Q: What is the target?

A: It is an alkyl hydroperoxide reductase subunit C, or thiol-specific antioxidant, from Trichococcus, possibly just one domain of it. The binder is a helical minibinder of 64 residues.

Q: The target sequence is: MKLTEGTEIDDFLFLTKNGNCESFRSQLKRNFTAVIFLRHLGCGMSQLDMLKYRDAYKFLKEQGIEILMVIQGTEAAVAERTAKLGIPFTVIADPEQELYGHFNIPSSESMRQLVYGVSEDKLLEFDYYGIECQRFEGNELQLQATIVVDRKGQVVLSHYSENISDVPSPSELYQMLQAVPVRS

The binder starts as: RMELYHPIMDEFRKLDPEGQKRLLKILKRIYREAEDPKIKALFAFIIISAQDYLFNPEAWKKDD

Computed backbone of the complex, before any changes:
């Protein structure tokens, strides 16, 4: 079943760049933590989402919003890409889609469905940034999800993407979280 | 705004390799010559999707 607001997200372990094992719960230092599941390293739209969050990260941190991303790719490939793009937040490699499976993040039924209703604004940004497609072996139909939790790991926002462009922008994420009370 | 994506991708997938090469050249020309940023962006996305099909046609079989 998909994660819903008011439920508690399961903890999980992940590997840092140095191969150290850390728990997701150990990352919950700010009022909100957004766990953003992207598609894969060869996807230009996923790269666009990473770049937009990179550029907004200082602002989001100042607002108490931490970012963690999950993407299909090996640990080495993810580390190389994040270094090249200057990504300042954690990107978790999930090459076997184990986290996608665990959190019930679906795949599109077809490539036609995957691209149906693609955001016009994201197409313009995609072309503007000059992003290039790269080859990737994995689940080409994997969709995204954006799950935001509070310090206790309770889901306060759950967005399961319907197409390749359907990841909330940093400004959209910020606006949606303005309505969520912060409890200390 | 025109939904050209699906008809073009449907045609691209039906062509043999030589036809695909020709269509890709035409798509790239349209992209280069387009003045409307929305048309240009749409064709950039079509070109990348066509290249993705050539790399991983198995993912596209569910469209059949």
């Amino acid at each position: 079943m998909k994660l819903t607001e008011g439920t508690e997200i399961d903890d999980f372990l992940f590997l840092t760049k140095n191969g150290n094992c850390e728990s997701f719960r150990s990352q919950l230092k700010r009022n909100f933590t957004a766990v953003i599941f992207l598609r894969h390293l060869g996807c230009g739209m996923s790269q666009l989402d990473m770049l937009k969050y990179r550029d907004a990260y200082k602002f989001l941190k100042e607002q108490g919003i931490e970012i963690l991303m999950v993407i299909q790719g090996t640990e080495a490939a993810v580390a190389e890409r994040t270094a090249k793009l200057g990504i300042p937040f954690t990107v978790i490699a999930d090459p076997e889609q184990e986290l996608y499976g665990h959190f019930n993040i679906p795949s599109s039924e077809s490539m036609r469905q995957l691209v149906y209703g693609v955001s016009e604004d994201k197409l313009l940004e995609f072309d503007y940034y000059g992003i290039e497609c790269q080859r990737f072996e994995g689940n080409e139909l994997q969709l995204q999800a954006t799950i935001v939790v509070d310090r206790k790991g309770q889901v306060v926002l759950s967005h399961y993407s319907e197409n390749i462009s359907d990841v909330p922008s940093p400004s959209e994420l910020y606006q949606m979280l303005q309505a969520v009370p912060v409890r200390s | 705004r025109m939904e050209l994506y699906h008809p073009i991708m449907d045609e691209f997938r039906k062509l043999d390799p030589e036809g695909q090469k020709r269509l890709l050249k035409i798509l790239k020309r349209i992209y280069r010559e387009a003045e409307d940023p929305k048309i240009k962006a749409l064709f950039a996305f079509i070109i990348i999707s066509a290249q993705d099909y050539l790399f991983n046609p198995e993912a596209w079989k569910k469209d059949d």

Where is the site?

A: It combines helical target residues, including M45, M111, R112, V115 and much of the stretch from E120 to D127, with loops around G42, C133 and E140. All structures and outcomes here are computed predictions, untested by experiment.

Q: Each candidate is compared with the parent sequence, the best design so far. What does Y5N do in the binder's first helix?

A: The modelled interface deteriorates. Y5 rests against the target's V115, whereas the asparagine candidate has no reliable placement. A small polar side chain probably cannot replace the ring's cover over that valine.

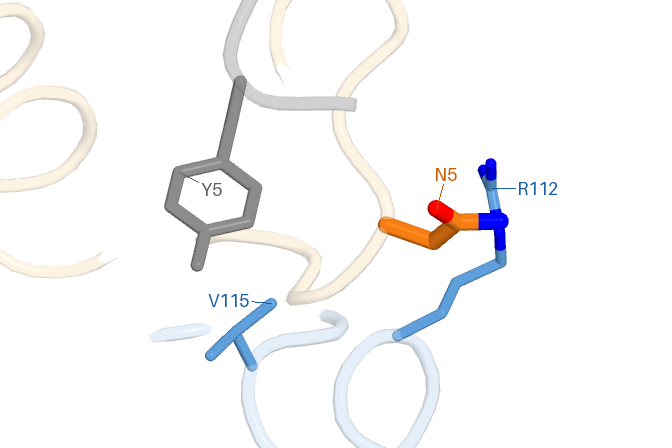
Y5N laid onto the earlier pose near target R112 and V115, with the old side chain gray, the new one orange and target residues blue. Dashes in these pictures mark polar contacts in a single prediction; the description keeps to bonds found in a majority of the models.

Q: And D52Q, in the third helix?

A: This candidate is superior by the score and becomes the parent sequence. D52 sits near the target's E140, negative beside negative. Neutral glutamine packs against target C133 and presumably relieves the repulsion. Elsewhere, binder A44 and F45 gain contact with D127 and F126 respectively, while K38 loses L124.

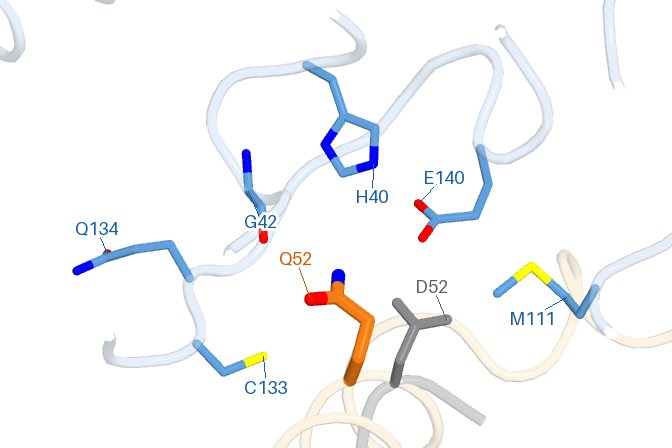
D52Q with target H40, G42, M111, C133, Q134 and E140.

Q: What about R13A, in the first helix?

A: It is predicted to be very harmful. R13 lies close to the target's R112, also positive, yet with alanine the binder has no dependable pose. The contacts do not explain this loss.

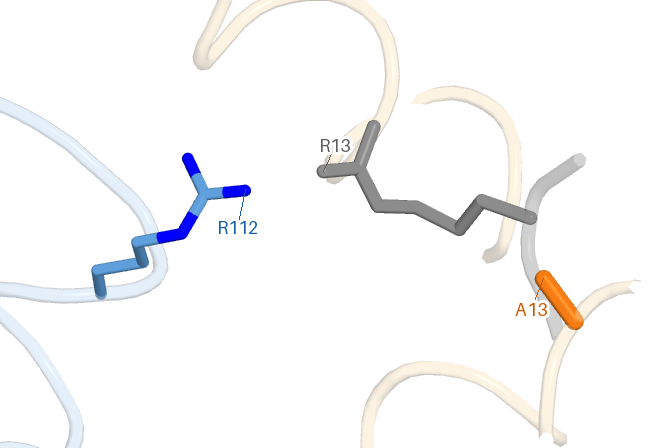
R13A beside target R112.

Q: How does K62M fare in the fourth helix?

A: It is predicted to be harmless, with no real gain, so lysine stays. K62 only grazes target E109, S110 and L141, and methionine settles against S110. The charge seems to matter little here.

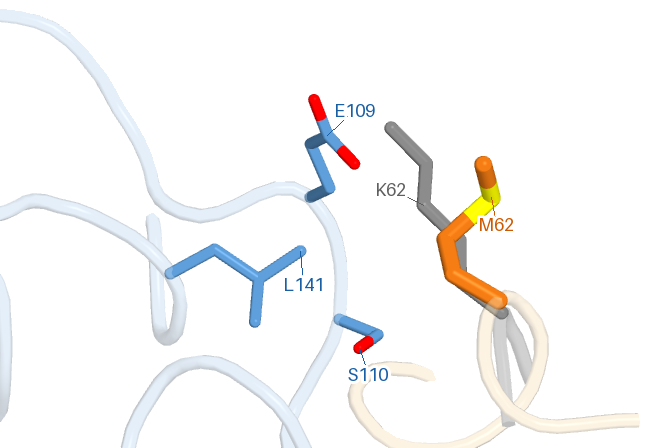
K62M with target E109, S110 and L141.

Q: What happens with A59K, in the same helix?

A: The modelled interface deteriorates sharply. A59 packs against the target's E140. Lysine could in principle pair with that acid, but the candidate cannot be placed with confidence, which suggests too little room for a long side chain.

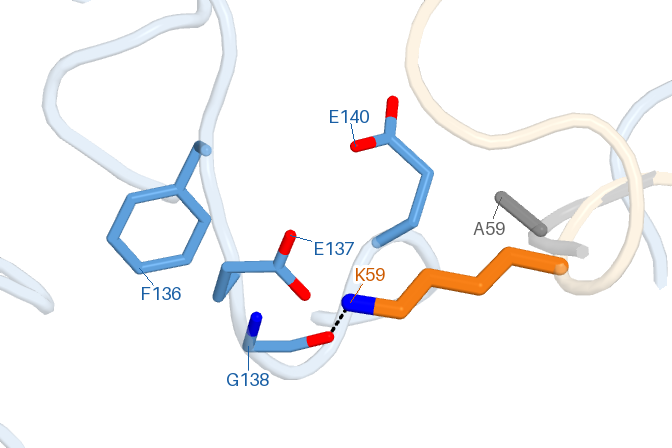
A59K with target F136, E137, G138 and E140.

Q: And F45V, in the third helix?

A: It is far inferior by the score. F45 lies against a hydrophobic patch of target M45, V115, L123 and F126, and with valine no convincing pose emerges. Valine is probably too short to fill the space, and it also suits helices less well.

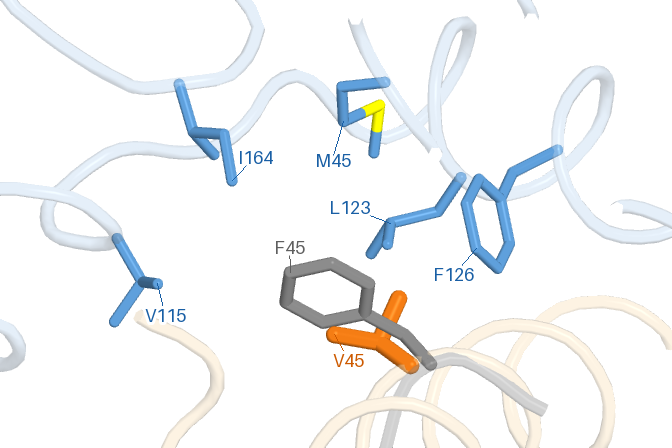
F45V laid onto the earlier pose, with target M45, V115, L123, F126 and I164.

Q: What does H6F do in the first helix?

A: The modelled interface improves, and the substitution joins D52Q in the parent sequence. H6 touches only target R112, while phenylalanine keeps that contact and reaches V115 and Y116. A larger, nonpolar ring plausibly covers these residues better. Binder A59 also picks up target M111.

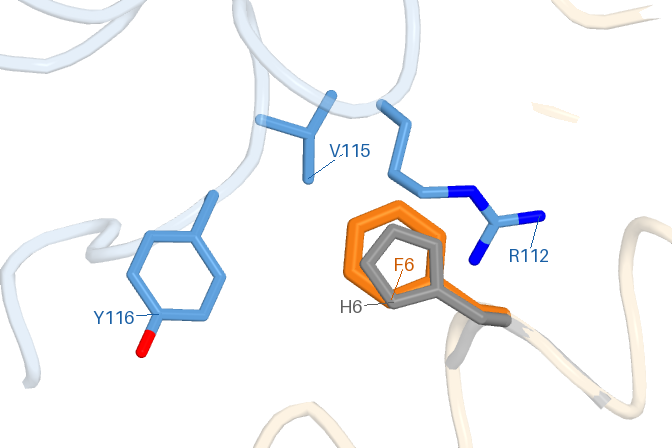
H6F with target R112, V115 and Y116.

Q: How about I48Y, in the third helix?

A: It is predicted to be helpful and is carried forward. I48 packs against target F126, E132 and C133. Tyrosine retains these, extends to C43 and G44, and hydrogen bonds to the backbone of G42 and G44. The likely advantage is a ring that packs while carrying a hydroxyl to polar backbone atoms. Meanwhile, binder M2 gains V115 and F45 loses V118.

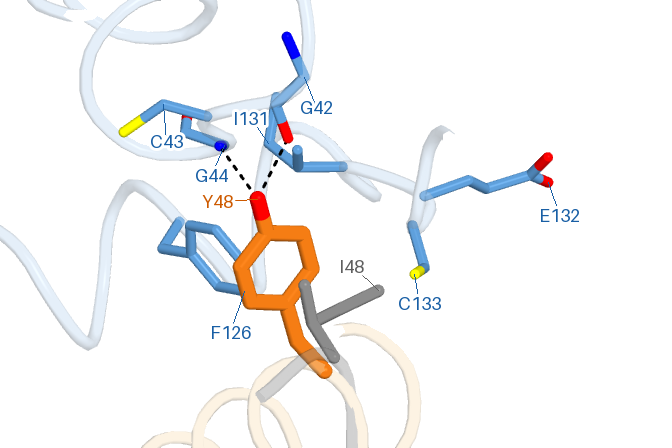
I48Y with target G42, C43, G44, F126, I131, E132 and C133.

Q: What is the effect of Q51E, a turn further along?

A: The modelled interface is essentially unchanged, and glutamine remains. Both side chains lie against target C133, so their similar shape may count for more than charge. Binder A44 gains F126 and M2 loses V115, with no evident net effect.

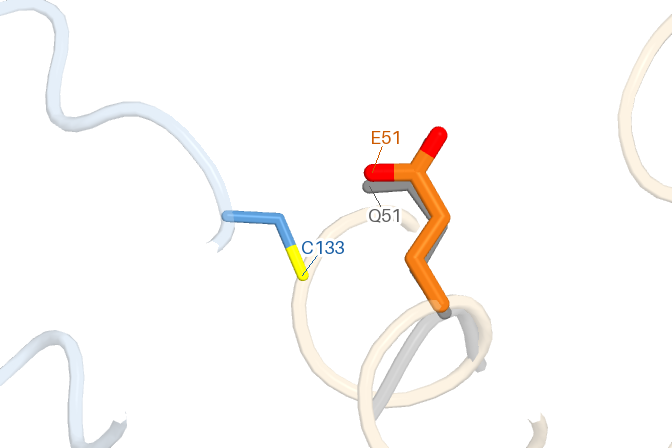
Q51E beside target C133.

Q: And M2A, near the binder's amino terminus?

A: The candidate is about level by the score and is not adopted. M2 touches target V115 and V118, while alanine makes no lasting contact. This packing from a terminal loop appears dispensable.

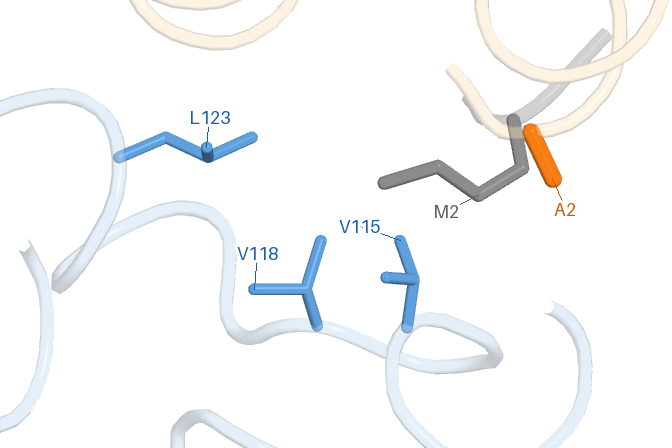
M2A with target V115, V118 and L123.

Q: What comes of A41V, in the third helix?

A: It is predicted to be strongly harmful. A41 sits against target L123 and L124, and valine touches these plus D127. Binder Y48 gains I131 and K62 gains L141, but K38 loses its packing on E120. The branched side chain may disturb a close fit between helices, which the added contacts do not repay.

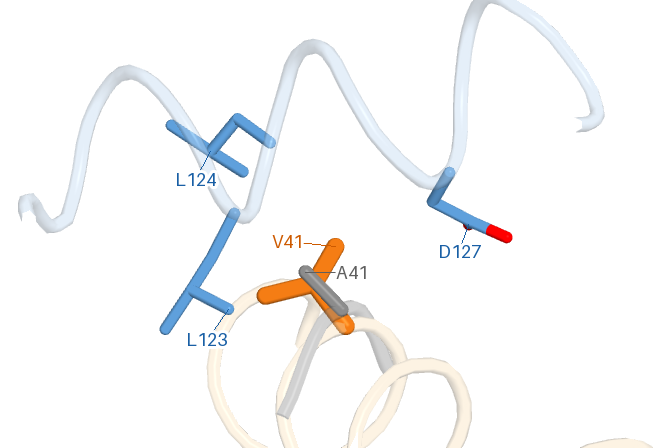
A41V with target L123, L124 and D127.

Q: What about M2T?

A: This substitution is predicted to be harmless, and the parent sequence stays as it is. Threonine keeps methionine's contact with target V115 but gives up V118. As with alanine, little seems to depend on this side chain.

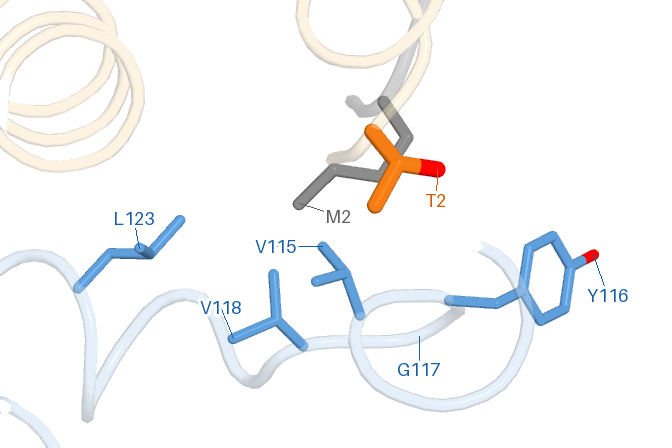
M2T with target V115, Y116, G117, V118 and L123.

Q: How does F45L compare?

A: It is inferior by the score. Leucine keeps target V115 and L123 and adds V118, but loses M45, F126 and I164. Binder R1 forms a salt bridge with E120, K40 meets L124 and A41 meets E120, while M2 and F6 leave V115 and K38 stops packing on E120. The binder seems to shift when the ring is missing.

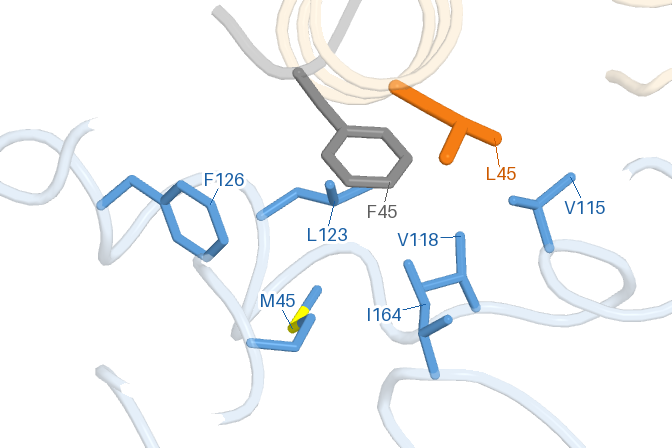
F45L with target M45, V115, V118, L123, F126 and I164.

Q: And A44N, next door?

A: The modelled interface improves, so asparagine enters the parent sequence. Both residues pack against target D127, and the contacts leave the gain unexplained. A polar amide may simply be a better neighbour for the acid, though no hydrogen bond is evident.

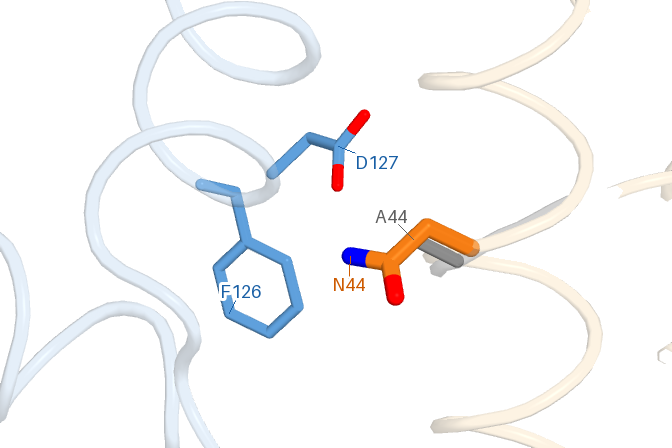
A44N with target F126 and D127.

Q: What does F45L do with N44 in place?

A: It is far inferior by the score. F45 packs on target M45, L123 and F126, whereas leucine merely brushes L123. Binder Y31 and N44 lose their packing on D127, and K38 on E120. New contacts from R1 to E120, M2 to V118 and Y48 to E140 do not compensate. Together with the earlier valine and leucine results, this suggests that hydrophobicity is insufficient without the ring's size and shape.

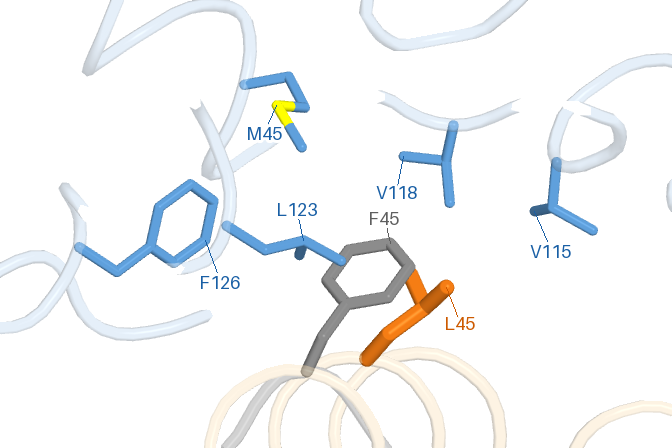
F45L with target M45, V115, V118, L123 and F126.

Q: Which design is best overall?

A: The one carrying H6F, A44N, I48Y and D52Q. It is far superior to the start by the score, and its interface is predicted with confidence. Its sequence is: RMELYFPIMDEFRKLDPEGQKRLLKILKRIYREAEDPKIKALFNFIIYSAQQYLFNPEAWKKDD

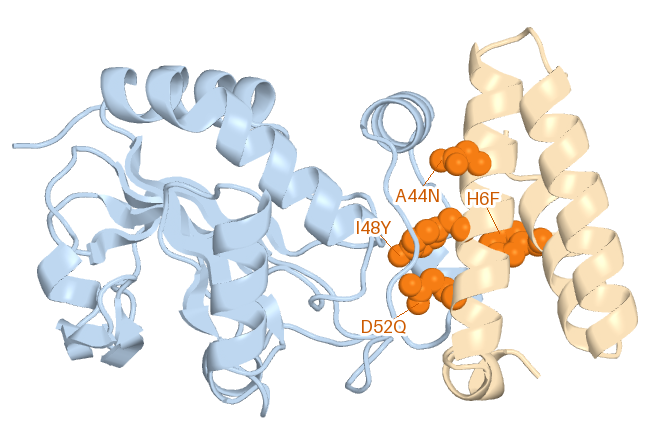
The final complex, with the target pale blue, the binder pale orange and side chains that differ from the start as orange spheres.

Q: What does this target want from a binder?

A: The predictions favor aromatic side chains at the main packing positions: binder F45 against target M45, L123 and F126, Y5 on V115, and F6 across R112, V115 and Y116. Binder Y48 adds hydrogen bonds to the target backbone at G42 and G44.

Neutral amides are favored at binder position 44, beside D127, and at 52, where glutamine in the final model hydrogen bonds to the backbone of G42 and Q134. The model also retains salt bridges from binder D10 to R112 and K38 to E120, and hydrogen bonds from Y31 to D127 and D63 to the M111 and R112 backbone, though no substitution tests these.

Binder positions 2, 51 and 62 tolerate the changes tried. The predictions argue against enlarging A41 or A59, shrinking Y5 or F45, leaving an acid at 52 near target E140, or trading R13 for alanine, despite its like-charged neighbour.